User: The target is a helix-turn-helix transcriptional regulator from Eubacteriales.

Target sequence: MDYVDLGRRIRKQRTQRGWTQEALAERVNVSTSFVGHVERGTRKASLETLVSIANVLDVSLDYLLSGSMNSSVIGPMPRGLSTQQRTALKEILTTIQDNLSEWEKDEP

Starting minibinder: SAAARRRARYARRARILNRIERLVLEKLSRVPGMPRPRAARRLRRTVNALKQNPGISAALVAFLLTDAVLDILLGLADDDDDDARRRR

Here is the predicted structure of the unmutated complex.
């Protein structure tokens, strides 16, 4: 996750609306300090809070996270993983993809 | 009815998430030195959050699950959710 890019996108949308950090914090029901940290990328918001931020700013989660999804931050592999951890990660990613095949298959 | 179909879809997606959680934790448990209780707790938090937003795309679900797995493998602390206004 690229928290600096995420925070930059949040700040951009907030400032385009003319809102202070306090105004955004009130609408999301978090502290003003937390908004500041999230915008600077120094704190990790929960998924629930990110959904609330996206809704308040009238943007999709996809927009806010597009920098993280498009940057290929997961490049070939994260530094700091052992060979065994890399092998487990590969198997886990395949497992996730395989089991999500039915996620979008709805409607008769 | 449309409401019944939506409920059924969301229930199916919750079952998909439960299956992913079980299988992913099993594979994480094969990593030497994996602190399974902490890994299970972190994974459960992500799955529970996704269950509360079952309308998101499969691509975003995959991304968020992958992020959680990487946090677990790298041993990163993950909880900075601030809802202090709700405690007042």
């Amino acid at each position: 996750m690229d928290y600096v890019d995420l925070g930059r996108r949040i700040r951009k949308q907030r400032t385009q609306r003319g809102w202070t950090q306090e105004a955004l914090a009130e609408r999301v029901n978090v502290s003003t300090s937390f908004v500041g940290h999230v915008e600077r990328g120094t704190r990790k918001a929960s998924l629930e809070t990110l959904v609330s931020i996206a809704n308040v700013l009238d943007v999709s989660l996809d927009y806010l996270l597009s920098g993280s999804m498009n940057s290929s931050v997961i490049g070939p592999m994260p530094r700091g993983l052992s060979t065994q951890q890399r092998t487990a990660l590969k198997e886990i990613l395949t497992t996730i993809q395989d089991n999500l095949s039915e996620w979008e298959k709805d409607e008769p | 009815s449309a409401a019944a179909r939506r409920r059924a879809r969301y229930a199916r997606r919750a079952r998909i998430l439960n299956r992913i959680e079980r299988l992913v934790l099993e594979k994480l448990s094969r990593v030497p030195g994996m602190p399974r209780p902490r890994a299970a707790r972190r994974l459960r938090r992500t799955v529970n959050a996704l269950k509360q937003n079952p309308g998101i795309s499969a691509a975003l679900v995959a991304f968020l699950l992958t992020d959680a797995v990487l946090d677990i493998l790298l041993g990163l602390a993950d909880d900075d959710d601030d809802d202090a206004r709700r405690r007042r």

All structures and binding outcomes here are computed, not measured.

What does changing the binder's serine 57 to aspartate do?

Reply: This loop serine grazes target Trp103 and Glu104. Predicted affinity holds level, so the starting design remains the incumbent, the best so far. Asp57 sits near target Asp62, a like charge, without evident cost.

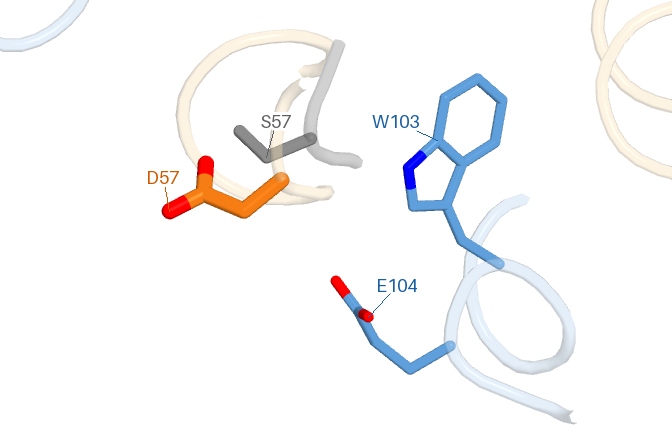
Serine 57 to aspartate beside target Trp103 and Glu104, with the old side chain gray, the new orange and target residues blue. In every panel, a dashed line is a polar contact in that particular model; a bond that most other predictions lack is treated as absent in the text.

User: What about arginine 19 to lysine, alanine 58 to glycine and leucine 74 to alanine?

Reply: In helix 1, Arg19 hydrogen-bonds to target Asn99; in helix 3, Ala58 touches target Trp103 and Glu104, and Leu74 target Leu81. Expected binding is similar, and the incumbent stays. Packing at 58 and 74 disappears, but hydrogen bonds from Lys19 and the Gly58 backbone persist.

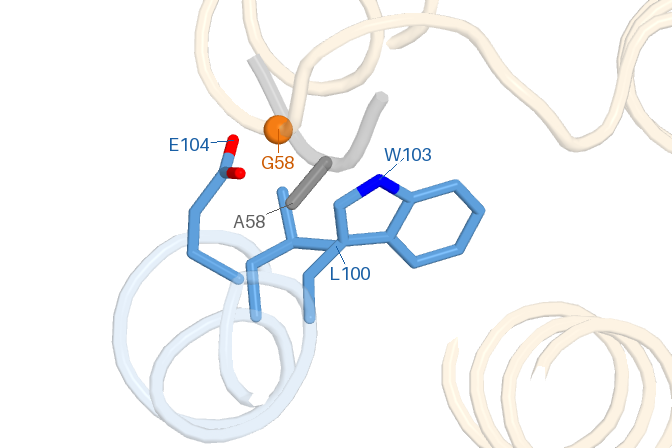
Alanine 58 to glycine, with target Leu100, Trp103 and Glu104.

User: Aspartate 78 to glutamate, with arginine 85 to lysine?

Reply: Loop residue Asp78 brushes target Lys44; Arg85, in helix 4, brushes target Asn29 and Val30. Predicted affinity hardly moves, so neither change is kept. Glu78 meets target Ser46, while Lys85 finds no lasting partner.

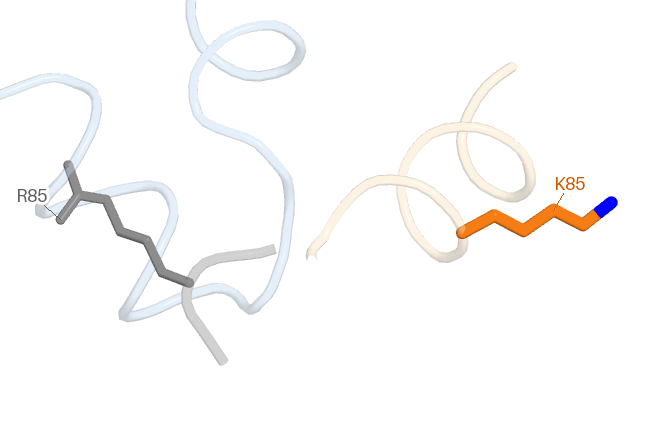
Arginine 85 to lysine, with the old binder overlaid on the new pose.

User: Arginine 85 to glutamine and arginine 86 to leucine?

Reply: Both helix 4 arginines skim target Asn29. The variant is expected to match the incumbent, which stays. Neither replacement holds a contact, suggesting these positions contribute little.

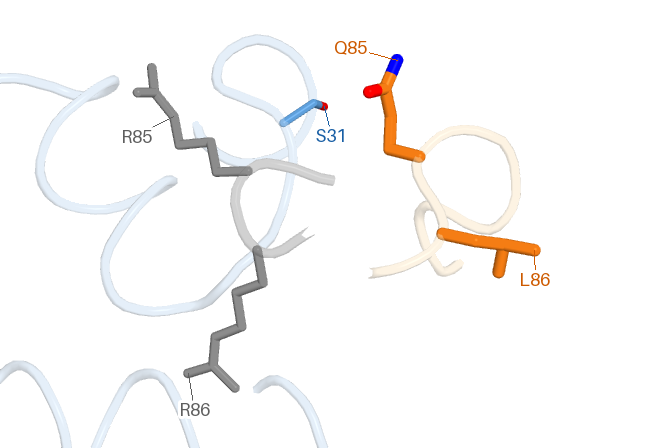
Arginines 85 and 86 to glutamine and leucine near target Ser31, with the old binder overlaid.

User: Alanine 58 to asparagine, phenylalanine 63 to lysine and leucine 74 to phenylalanine?

Reply: Along helix 3, Ala58 meets target Trp103 and Glu104, Phe63 target Met1, Ser68 and Met69, and Leu74 target Leu81. Predicted affinity is steady, and nothing carries forward. Asn58 adds target Leu100 and Phe74 target Pro78, perhaps offsetting the packing lost at 63.

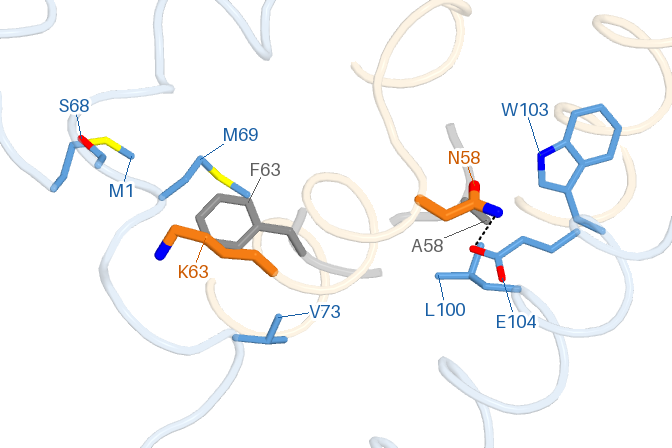
Alanine 58 to asparagine and phenylalanine 63 to lysine, with target Met69, Leu100 and Trp103.

User: Aspartate 79 to proline and aspartate 80 to alanine?

Reply: At the start of helix 4, Asp79 has no stable partner, and Asp80 lies against target Arg43 and Lys44. Predicted affinity rises, making this the incumbent. Pro79 rests on target Lys44 and Ser46, and binder Asp83 takes over from Asp81 in hydrogen-bonding to target Ser46 and Thr49. Proline suits a helix's first turn and may help seat it, though either change could be responsible.

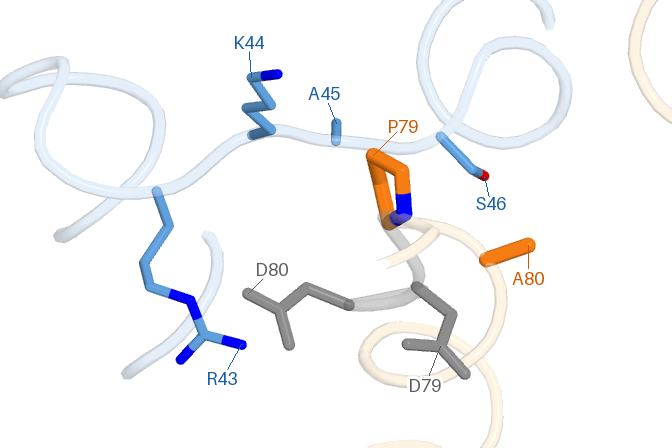
Aspartates 79 and 80 to proline and alanine, with target Arg43 through Ser46.

User: Valine 69 to arginine and aspartate 83 to tyrosine?

Reply: Val69, in helix 3, touches target Ile92; Asp83 makes those hydrogen bonds. This is expected to be a weaker binder and is dropped. Arg69 holds no contact, and Tyr83 trades the bonds for packing against target Phe34 and Arg43. Either loss could matter.

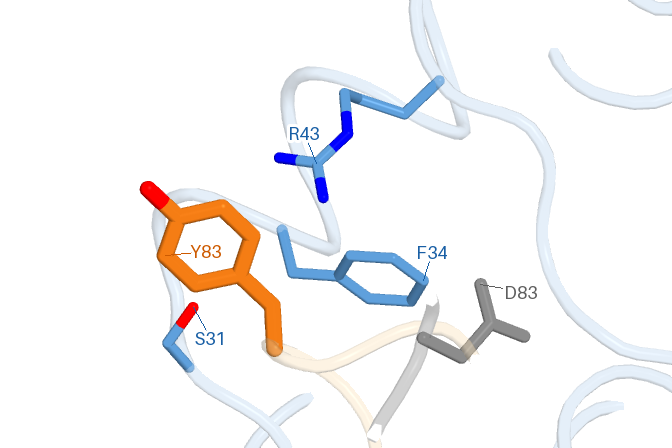
Aspartate 83 to tyrosine near target Ser31, Phe34 and Arg43, with the old binder overlaid.

User: Arginine 30 to aspartate?

Reply: Arg30, in helix 1, forms a salt bridge with target Glu91. Modelled affinity is about the same, so arginine stays. The bridge disappears, suggesting it is dispensable.

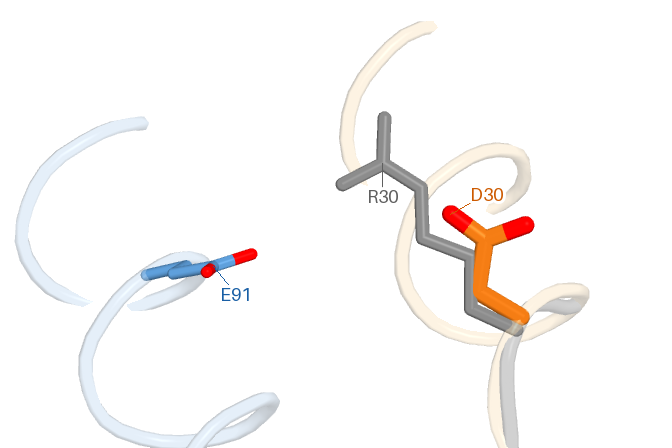
Arginine 30 to aspartate, with target Glu91.

User: Leucine 65 to glycine?

Reply: Leu65, in helix 3, leans on target Ile96. Predicted affinity is essentially unchanged, and the incumbent stands. Glycine scarcely reaches that residue; the contacts do not explain why this is tolerated.

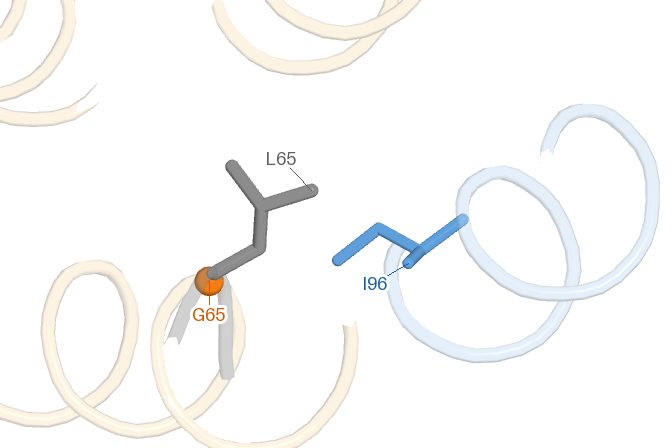
Leucine 65 to glycine, with target Ile96.

User: Lysine 27 to phenylalanine?

Reply: From helix 1, Lys27 touches target Glu91 and Ile92 and hydrogen-bonds to Thr95. Expected binding is comparable, so lysine remains. The ring covers the same residues, perhaps replacing the bond with packing.

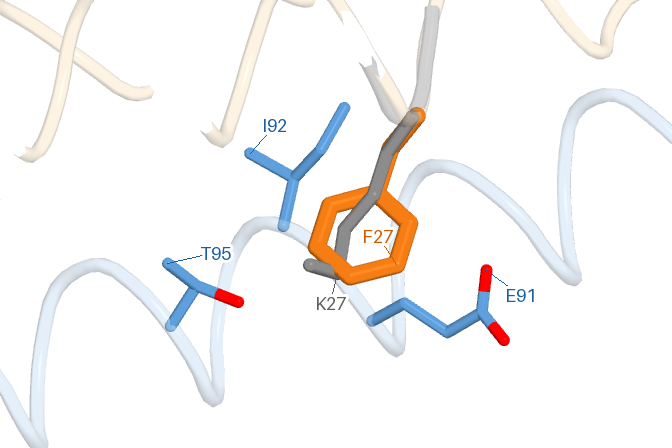
Lysine 27 to phenylalanine, with target Glu91, Ile92 and Thr95.

User: Valine 24 to leucine, leucine 28 to isoleucine and proline 79 to tryptophan?

Reply: Both helix 1 residues contact target Ile92, while Pro79 meets target Lys44 and Ser46. Predicted affinity falls, and the incumbent stays. Leu24 and Ile28 retain their partner, but Trp79 shifts to target Arg43 and Lys44, and binder Asp83 loses its bond to the target Ser46 backbone. Helix 4 may be unseated, though no change is isolated.

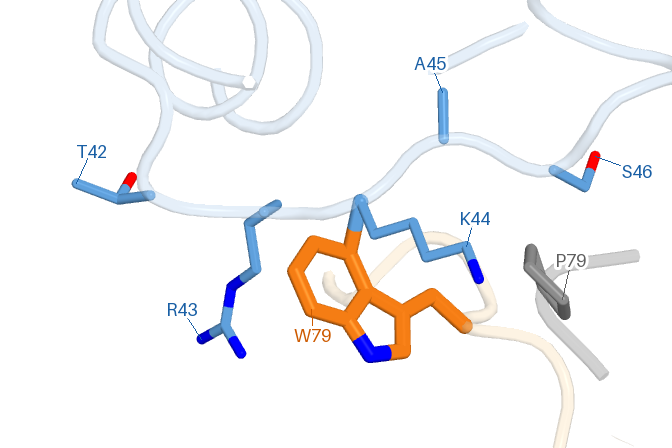
Proline 79 to tryptophan, with target Thr42 through Ser46.

User: Leucine 60 to isoleucine, aspartate 67 to tryptophan and arginine 87 to leucine?

Reply: In helix 3, Leu60 nestles among target Leu61, Asp62, Leu65 and Met69, while Asp67 now lacks a steady partner. Arg87, in helix 4, grazes target Asn29. A weaker binder is expected, so none is kept. Ile60 loses target Leu61, Trp67 reaches target Met1 and Tyr3, and salt bridges to target Lys44 and Asp106 vanish. The losses plausibly outweigh the added packing.

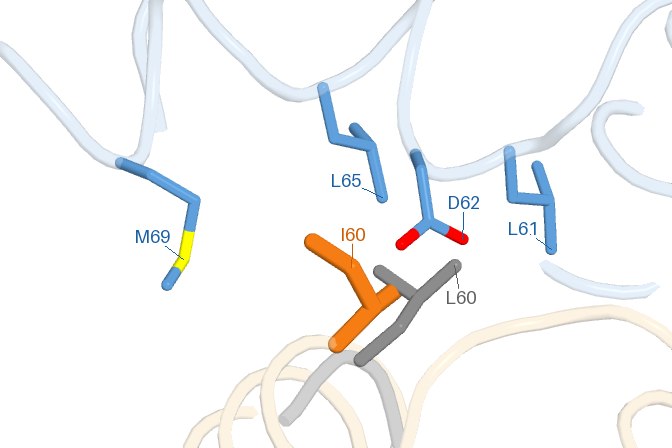
Leucine 60 to isoleucine, with target Leu61, Asp62, Leu65 and Met69.

User: Aspartate 83 to glutamate?

Reply: Asp83 hydrogen-bonds from helix 4 to target Ser46 and Thr49. Predicted affinity rises, and this variant becomes the incumbent. Glu83 keeps those bonds and also touches target Phe34, so its extra length probably adds packing without sacrificing the carboxylate's partners.

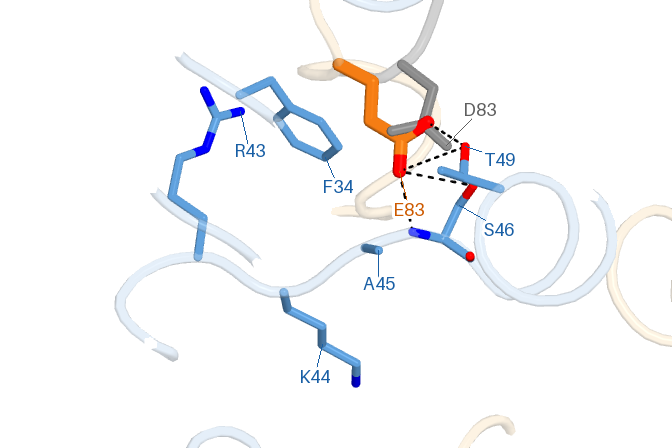
Aspartate 83 to glutamate, with target Phe34, Ser46 and Thr49.

User: Arginine 19 to glutamate?

Reply: Arg19 hydrogen-bonds from helix 1 to target Asn99. Computed affinity stays level, and the change is left behind. Glu19 only brushes that residue, so the bond seems to matter little.

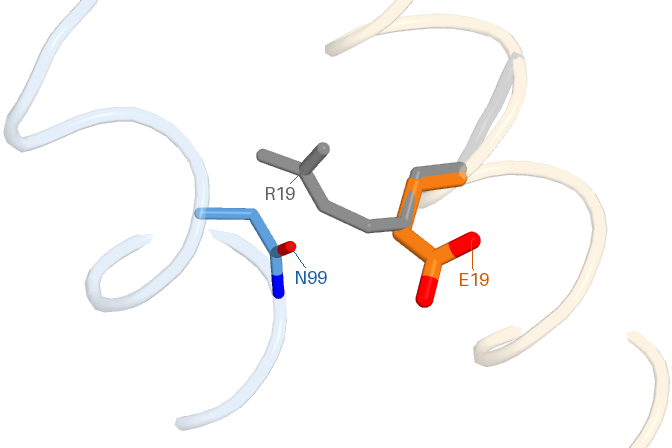
Arginine 19 to glutamate, with target Asn99.

User: Phenylalanine 63 to arginine, aspartate 71 to glutamate and leucine 73 to phenylalanine?

Reply: All lie in helix 3. Phe63 touches target Met1, Ser68 and Met69, Asp71 pairs with target Lys44, and Leu73 meets target Gln85 and Leu89. This is expected to be a stronger binder, and all three changes carry forward. Arg63 bonds to the target Ser68 backbone and lies against Met69 and Val73. Glu71 keeps the salt bridge, and Phe73 additionally reaches target Leu81, Ala88 and Ile92. Broader hydrophobic packing and the new bond may both help, but their effects cannot be separated.

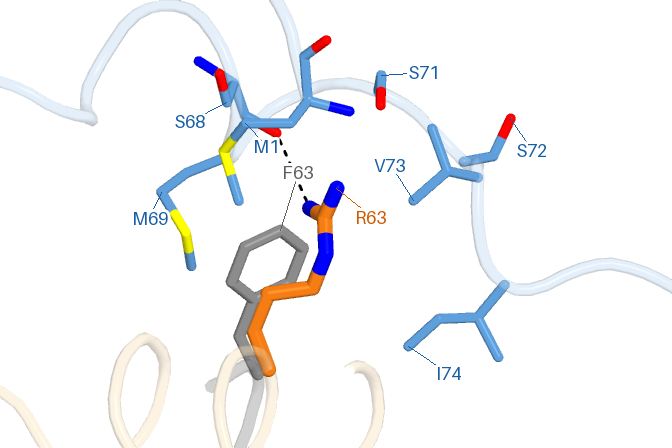
Phenylalanine 63 to arginine, with target Met1, Ser68, Met69 and Val73.

User: Arginine 13 to lysine and aspartate 67 to glutamine?

Reply: Arg13, in helix 1, lies against target Trp103, bonds to its backbone and pairs with target Glu104. Asp67 grazes target Met1. Predicted affinity falls sharply, and the incumbent stays. Lys13 retains only the packing, while Gln67 touches target Ile74. Lysine probably cannot reproduce arginine's multiple bonds, although Gln67 may share the blame.

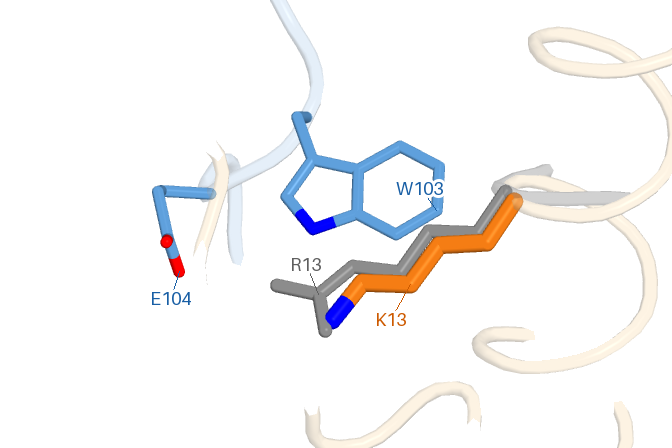
Arginine 13 to lysine, with target Trp103 and Glu104.

User: Which design comes out best, and what does this target want?

Reply: The best carries Arg63, Glu71, Phe73, Pro79, Ala80 and Glu83, and its predicted affinity is far above the starting design's.

Final sequence: SAAARRRARYARRARILNRIERLVLEKLSRVPGMPRPRAARRLRRTVNALKQNPGISAALVARLLTDAVLEIFLGLADPADDEARRRR

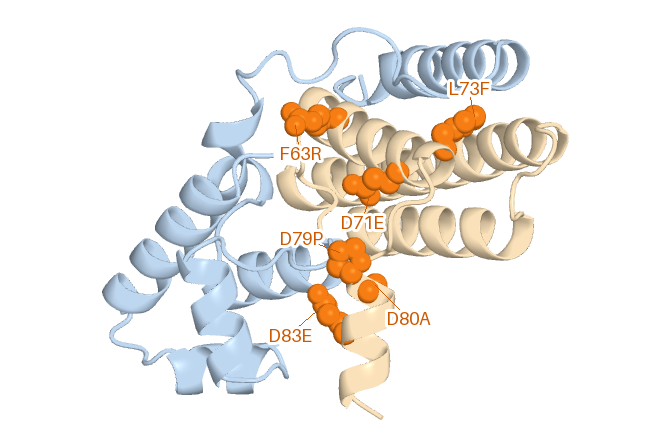
The final complex, with the target pale blue, the binder pale orange and changed side chains as orange spheres.

The predictions favor hydrophobic side chains at binder positions 16, 17, 20, 24, 61, 69 and 73, covering the target from Leu89 to Trp103, and leucine at 60 against target Leu61 and Leu65. Around that core, they favor binder Arg13 at target Trp103 and Glu104, Arg63 at target Ser68, and an acid at 71 facing target Lys44. In helix 4, they favor Pro79 with Ala80, and glutamate at 83 reaching target Phe34, Ser46 and Thr49.

The changes tried at binder positions 19, 27, 30, 57, 65, 85 and 86 make little predicted difference. The predictions disfavor variants with lysine at 13, isoleucine at 60, arginine at 69, tryptophan or glutamine at 67, or bulky aromatics at 79 or 83, though each of these appears only alongside other changes.